Student: How does a binder grip a surface made mostly of loops, where greasy side chains lie among charges and exposed backbone?

Tutor: It must cover the greasy parts while replacing the hydrogen bonds that polar groups make with water. That is the problem on this nuclear transport factor 2 family protein from Azospirillaceae. All structures and outcomes here are computed predictions, untested by experiment.

Student: The target is: MAVPRVRPGREQLSETSMKYEDYLAAYNLGDDARLIDTFFHPDAVIDGPDQSFATSADFLRMLQFVHHGVVETLTPLAVLESQDLIIAELNATFTARIERLDFPFASLGPGDNLTMRFFARYHLRAGKVARMSLACWLPAMRGLPAA

The starting minibinder, 86 residues long, is: MKQIEFEPLTAADARRIRRIYRKFLRENPQFAGPIILPEGISAFARFVRAELRKAGFSPAEIRRIYSRMIQQSIRDGRFPYSFFAA

Predicted starting complex, target first:
Amino acid sequence: MAVPRVRPGREQLSETSMKYEDYLAAYNLGDDARLIDTFFHPDAVIDGPDQSFATSADFLRMLQFVHHGVVETLTPLAVLESQDLIIAELNATFTARIERLDFPFASLGPGDNLTMRFFARYHLRAGKVARMSLACWLPAMRGLPAA
Amino acid sequence: MKQIEFEPLTAADARRIRRIYRKFLRENPQFAGPIILPEGISAFARFVRAELRKAGFSPAEIRRIYSRMIQQSIRDGRFPYSFFAA
């Protein structure tokens, strides 16, 4: 009976697996290009709240538009992780540094703050995102915290 | 810092915004497809502002109407541009 053995070099495959806490920390640093380069396959598909992106480069362009003059901070509420699937419920808080009348979720002026709730699903292939799906909503008005 | 508060769009404002959206697409057919580009988001925001200004709304009123438009779409489970297809 042959016992399965770890071959030399297999450690590198396990070291490429995305962990949600590393993704979250990188996301909250705000370097969108580095985030995408580090955690996404180039051919990743991203199903956003209002459209799908056929490549991570297309998603990066939208992310940069969202973050122009606007800081986004993710706060996880619940996370389930397995080897090839991550599901997270989170709050995304957007803080505008400039006037962003064209912001996708509201018209924002400098200093305005908006919190939205998301579910994010990440399908991993070889430790990187191959597909991501996002749903978002506003918490009920009665349940939204005051500024 | 100011938390953005949400209010529903009035029926009159909803009808006005729907007419403005249809006009936007007629005048800018490059944005009528299913793909929503950042340029289209910006162009639509500017168009709505211009149309509401022509109708006599103040800048403050325009910001409120535009934000209510977005809020209504999200609350109805339809993202901003799908609100206008109804």

In the first candidate, binder K2 bonds backbone to backbone with target N113, R63 grazes target S107, and F79 touches target P49, D50 and F105. Would K2R+R63H+F79W bind less well than the start?

Tutor: No, about as well, by prediction, so the start stays. R2 adds a backbone bond to target G111 and a salt bridge to D112, H63 rests on S107, and W79 touches D50 and P104. Gains and losses may cancel.

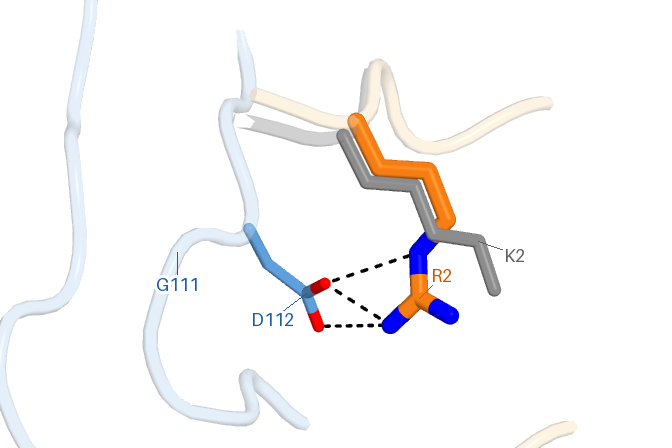
K2R beside target G111 and D112, with the old side chain gray, the new one orange and target residues blue. These views use one predicted model apiece and draw its polar contacts as dashes; only those that persist from model to model count as bonds in the text.

Student: Binder E5 has no steady partner, while R49 lies against target L101 and R63 grazes S107. Does E5D+R49L+R63S enhance binding?

Tutor: No, predicted binding drops sharply, with no reliable placement on the target. Losing both long, charged arginines may matter, but no contacts are available to test that.

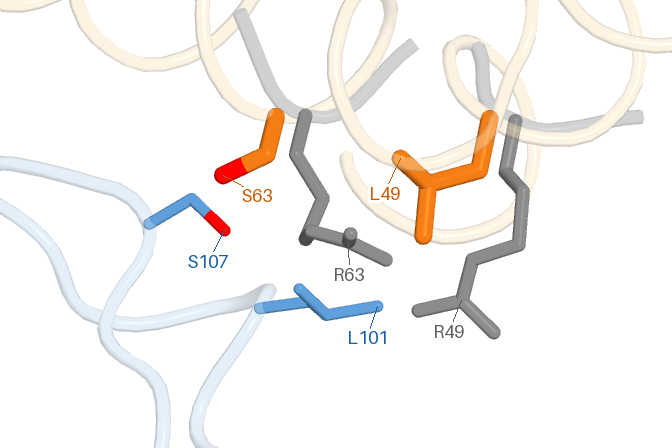
R63S and R49L with target L101 and S107.

Student: Binder I4 touches target L108 and D112 and pairs with N113's backbone; S42 hydrogen-bonds to D102, and R49 meets L101. Does I4S+S42I+R49F weaken the interaction?

Tutor: Yes, greatly, in the prediction, and the binder finds no dependable position. Serine offers little hydrophobic surface, and isoleucine cannot replace a hydroxyl's hydrogen bond; either could contribute.

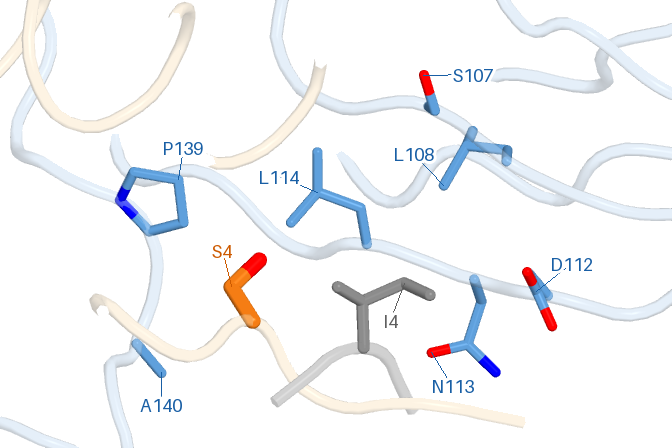
I4S near target L108, D112 and N113.

Student: Binder K2 pairs with target N113, A45 touches D102, and Y66 touches S107. Does K2L+A45G+Y66P outperform the best design so far?

Tutor: It is predicted to underperform badly, with no convincing arrangement. Glycine and proline both tend to destabilize helices, so the binder's second and third helices may suffer.

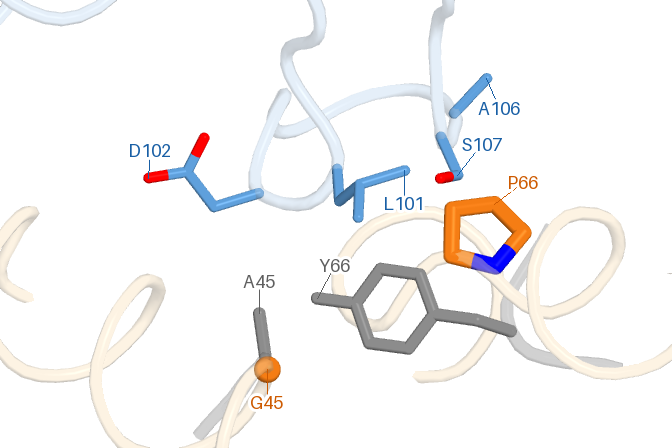
Y66P and A45G laid onto the earlier pose, near target L101, D102 and S107.

Student: Binder Q3 brushes target N113 to T115, F6 touches L114 and L138, and I74 touches M116 and L138. Would Q3E+F6Y+I74L make a stronger or weaker binder?

Tutor: Much stronger, as predicted, and it becomes the best design so far. E3 has no steady contact, Y6 meets target A106, and L74 meets F105. Binder A45 and I62 reach target L101 and R63 forms a salt bridge with E99, though I41 leaves M62 and F79 leaves F105. A better fit around that target loop may explain it, but no substitution can take sole credit.

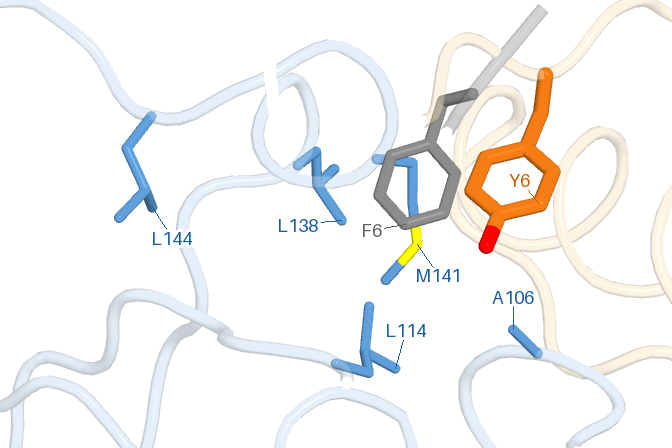
F6Y near target A106, L114 and L138.

Student: Binder E7 is free, P38 sits on target M62 and F65, and R49 now bridges to E99 while touching L101. Does E7R+P38E+R49H lose affinity?

Tutor: Yes, predicted affinity falls, and the binder shifts. R7 stays free; E38 keeps proline's partners, adding R61 and a bond to M62's backbone. H49 keeps L101 and bonds to S107, but the E99 bridge goes. That loss, with binder A45 and I62 leaving L101, may outweigh the additions.

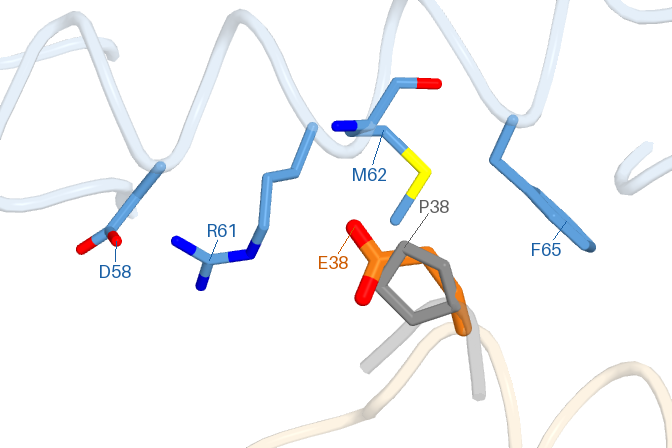
P38E with target R61, M62 and F65.

Student: Binder Y66 touches target L101, S67 hydrogen-bonds with S107, and Q71 with F105's backbone. Would Y66I+S67Q+Q71K bind less well?

Tutor: Yes, far less well, by prediction, with no trustworthy pose. All three face one target loop, where a longer side chain at 67 might not fit.

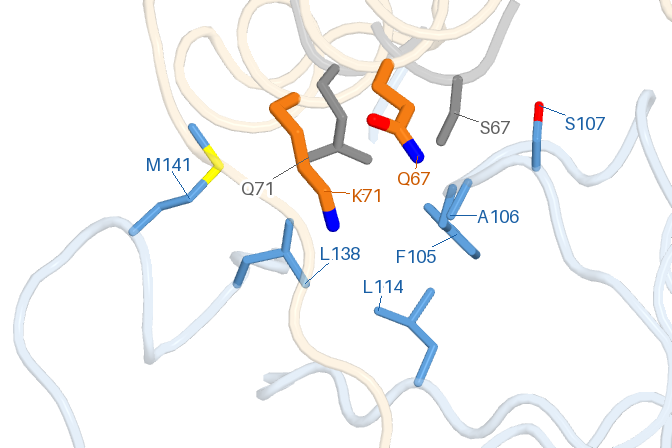
Q71K and S67Q near target F105, A106 and S107.

Student: Binder Y6 touches target A106, I70 covers F105 and A106, and F79 touches D50. Does Y6L+I70Y+F79Q enhance binding?

Tutor: No, modelled binding is much reduced. L6 adds target P139, M141 and a backbone bond to R142; Y70 touches F105 and bonds to P104's backbone; Q79 hardly reaches D50. Binder S67 loses some of its hold on S107, perhaps because bulky Y70 disturbs the fit nearby.

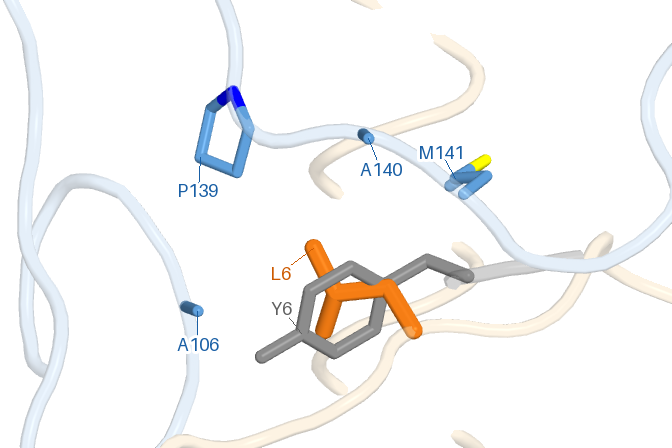
Y6L with target A106, P139 and M141.

Student: Binder E39 has no steady partner, A45 touches target L101 and D102, and F79 touches D50. Does E39K+A45D+F79D weaken the interaction?

Tutor: Yes, severely, in the prediction; no placement is convincing. Each new aspartate would face a target aspartate, so repulsion is plausible.

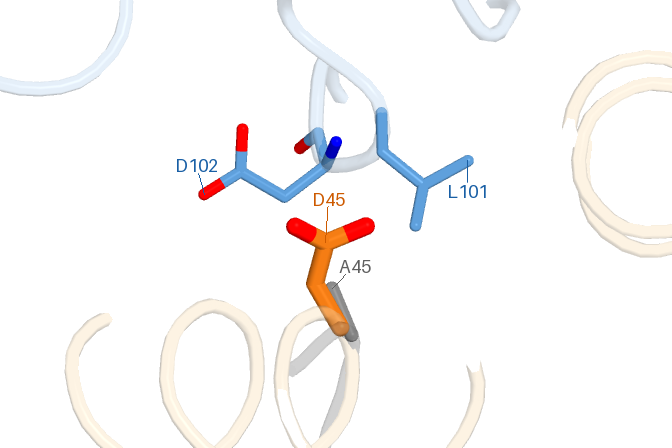
A45D laid onto the earlier pose, beside target L101 and D102.

Student: Binder I4 now only brushes target N113, and R75 and R78 make no steady contact. Does I4V+R75Q+R78K outperform the best design so far?

Tutor: It does, in the prediction, and takes its place. V4 nestles against target L108 and D112 and pairs with N113's backbone. Q75 touches L138 and M141 and bonds to P139's backbone, while K78 stays free. Binder E3 gains a bond to T115's backbone, and Y6 gains one to F105's as Q71 loses its own. Better pairing with exposed backbone probably helps, though the substitutions' shares are unknown.

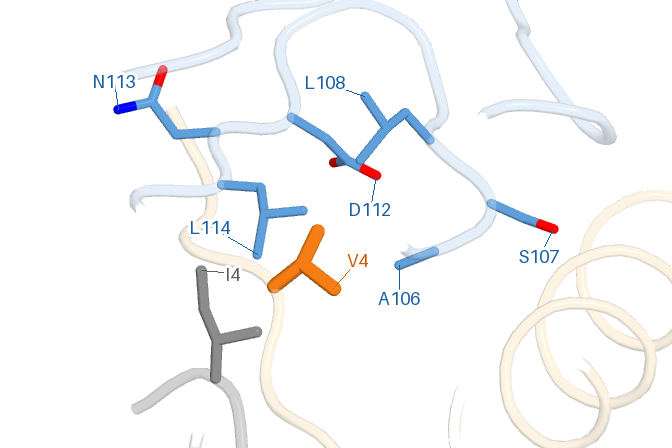
I4V near target L108, D112 and N113, with the earlier binder laid onto the new pose.

Student: Binder L37 and R46 lack steady partners, and I70 covers target F105 and A106. Would L37F+R46N+I70K be stronger or weaker?

Tutor: Much weaker, as computed. F37 reaches target R61 and N46 stays free. K70 bonds to S107 and the backbones of L101 and F103, but leaves F105, and binder V4 leaves L108. Those bonds may not repay the cost of stripping water from a charge.

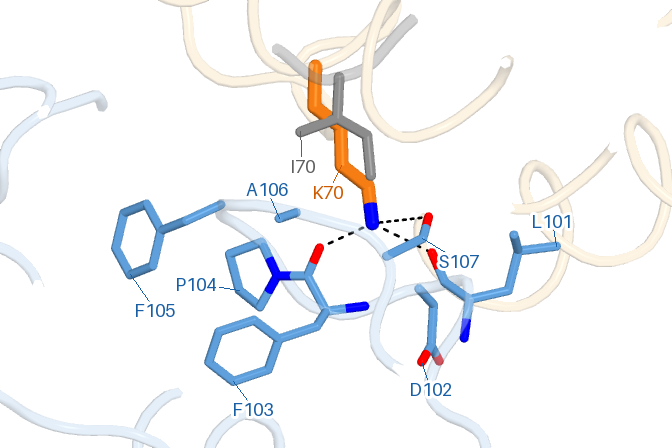
I70K beside target L101 through S107.

Student: Take R46N+S67T+I70K, again replacing the free R46 and the I70 on target F105 and A106, along with the S67 that bonds with S107. Is affinity lost?

Tutor: Yes, heavily, by prediction, and the pose moves. N46 stays free, T67 touches A106 and retains a bond to S107's backbone, and K70 touches only F105. Lysine seems a poor cover for this hydrophobic spot, although R46N accompanies it both times.

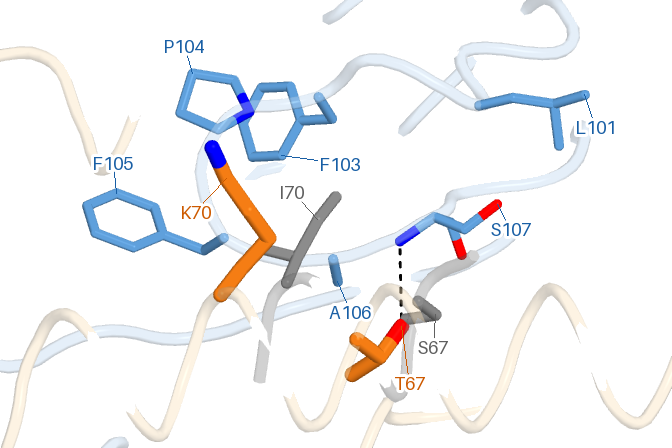
I70K and S67T near target F105, A106 and S107.

Student: Binder E3 bonds to target T115's backbone, V4 touches L108 and D112, and A45 touches L101 and D102. Would E3P+V4T+A45L bind less well?

Tutor: Yes, much less well, with no reliable pose predicted. Proline restricts the backbone, threonine adds polarity beside L108, and leucine may crowd alanine's space; any could be responsible.

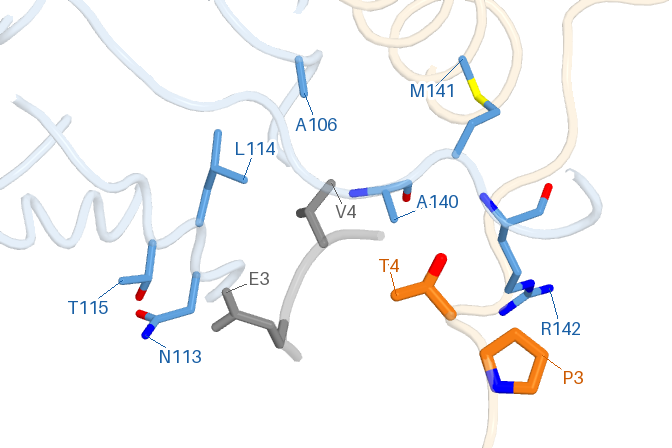
V4T and E3P laid onto the earlier pose, near target N113, L114 and T115.

Student: Binder P38 sits on target M62 and F65, L74 on F105 and L138, and F79 on D50 and P104. Does P38I+L74K+F79M enhance binding?

Tutor: No, predicted binding falls steeply. I38 adds target R61, K74 adds a salt bridge to D50, and M79 keeps only D50. The binder shifts and its first three residues lose N113, perhaps a greater cost than the bridge repays.

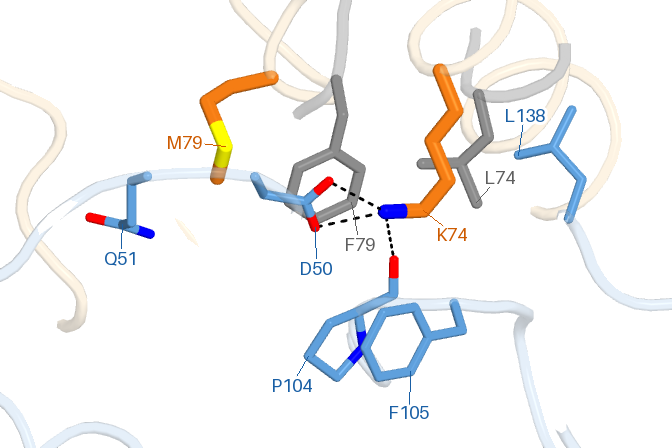
L74K and F79M near target D50, P104, F105 and L138.

Student: Binder M1 touches target N113, V4 holds L108, D112 and N113, and F79 touches D50 and P104. Does M1E+V4R+F79Y weaken the interaction?

Tutor: Yes, the modelled interaction weakens. Y79 keeps both partners, but E1 and R4 have none, and binder K2 and E3 lose their bonds to N113 and T115. The new charges probably loosen this terminal segment.

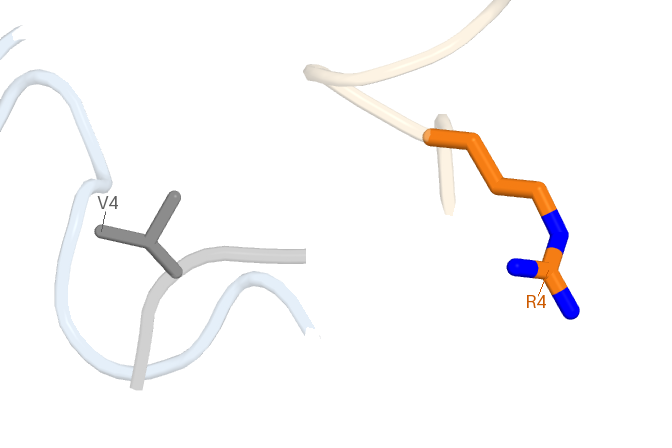
V4R, with the earlier binder laid onto the new pose and no target residue close enough to draw.

Student: Binder M1 touches target N113, P38 touches M62 and F65, and I41 touches F65. Does M1F+P38E+I41L outperform the best design so far?

Tutor: It underperforms by far, in the prediction. F1 moves to target R117, E38 again adds R61 and a bond to M62's backbone, and L41 keeps F65. Binder K2 and E3 lose N113, suggesting that phenylalanine draws the terminus out of place.

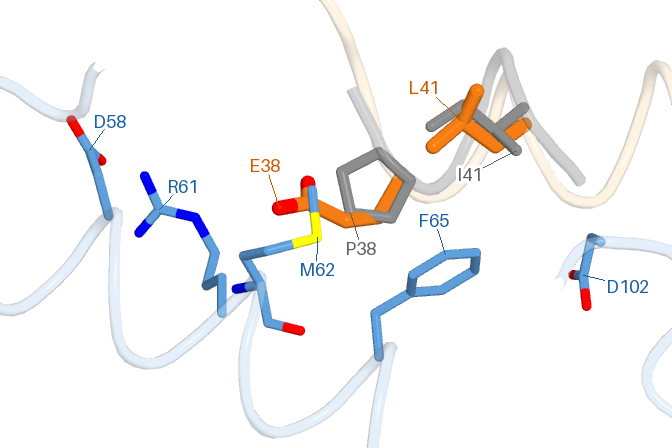
P38E and I41L with target R61, M62 and F65.

Student: Binder E7 brushes target M141 and R142, Y66 touches L101, and S67 bonds with S107. Would E7W+Y66F+S67T be stronger or weaker?

Tutor: Far weaker, as modelled. W7 skims target L144, F66 keeps L101, and T67 retains only a bond to S107's backbone. Threonine's extra methyl may spoil a close fit. Binder K2 and E3 also lose N113, which these local contacts don't explain.

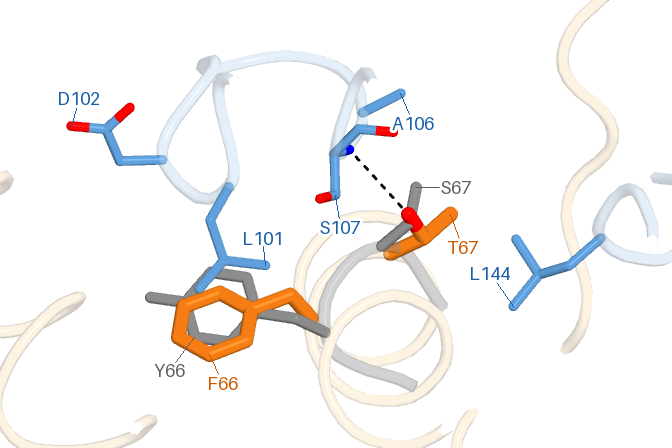
S67T and Y66F near target L101, A106 and S107.

Student: Binder Y6 touches target P139 and M141 and bonds to the backbones of F105 and R142. I70 covers F105 and A106, and Y81 is free. Does Y6Q+I70V+Y81Q lose affinity?

Tutor: Yes, a great deal, by prediction. Neither glutamine finds a steady partner, V70 keeps only F105, and binder E5 loses its salt bridge to target R142. Tyrosine's ring probably helps anchor that stretch.

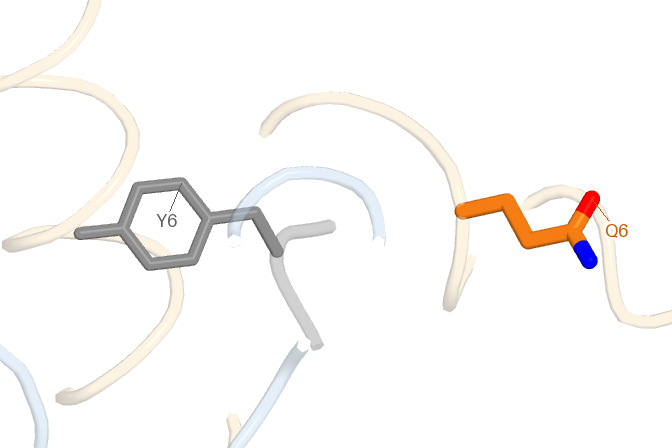
Y6Q, with the earlier binder laid onto the new pose and no target residue close enough to draw.

Student: Binder K2 pairs with target N113, E39 now bridges to R61, and F79 touches D50 and P104. Would K2L+E39L+F79Y bind less well?

Tutor: Yes, far less well, and the prediction offers no dependable pose. Y79 keeps its contacts in an earlier candidate, so suspicion leans toward losing the charges at 2 and 39.

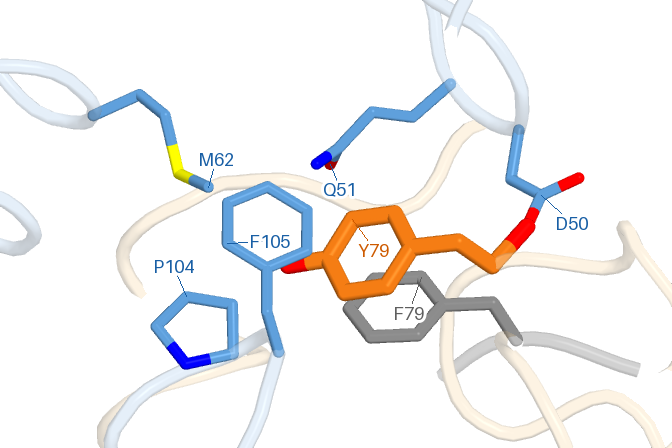
F79Y near target D50, P104 and F105.

Student: Which design is best overall, and what does this target want?

Tutor: The one carrying Q3E+F6Y+I74L and I4V+R75Q+R78K, predicted to bind far better than the start through a confidently modelled interface.

Its sequence is: MKEVEYEPLTAADARRIRRIYRKFLRENPQFAGPIILPEGISAFARFVRAELRKAGFSPAEIRRIYSRMIQQSLQDGKFPYSFFAA

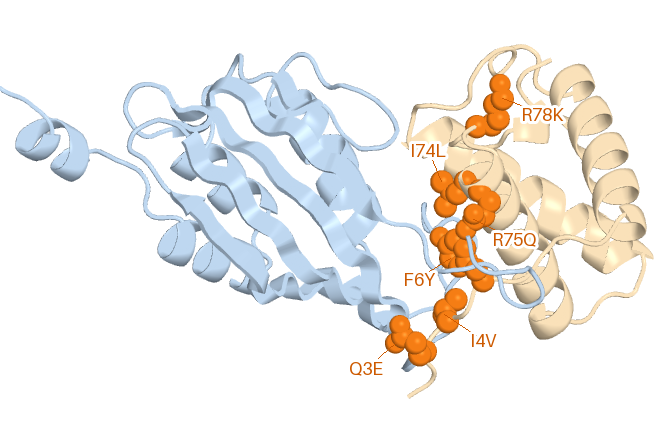
The final complex, target pale blue and binder pale orange, with side chains that differ from the start as orange spheres.

Tutor: Since substitutions come in groups, each preference is an inference. The predictions favor an N-terminal segment paired with target N113 and T115, with a compact hydrophobic residue at binder position 4 and tyrosine at 6. They favor hydrophobic I70 and L74 over target F105, an aromatic at 79, and P38 and I41 against F65. Small A45 and S67 suit the close approaches to D102 and S107, while polar S42 and Q75 bond to D102 and P139's backbone. Binder R49 and R63 complement target E99, as E39 does R61 and E5 does R142.

The predictions disfavor lysine over F105, acids facing D50 or D102, helix breakers at binder positions 45 and 66, and new contacts bought by loosening the N-terminal segment.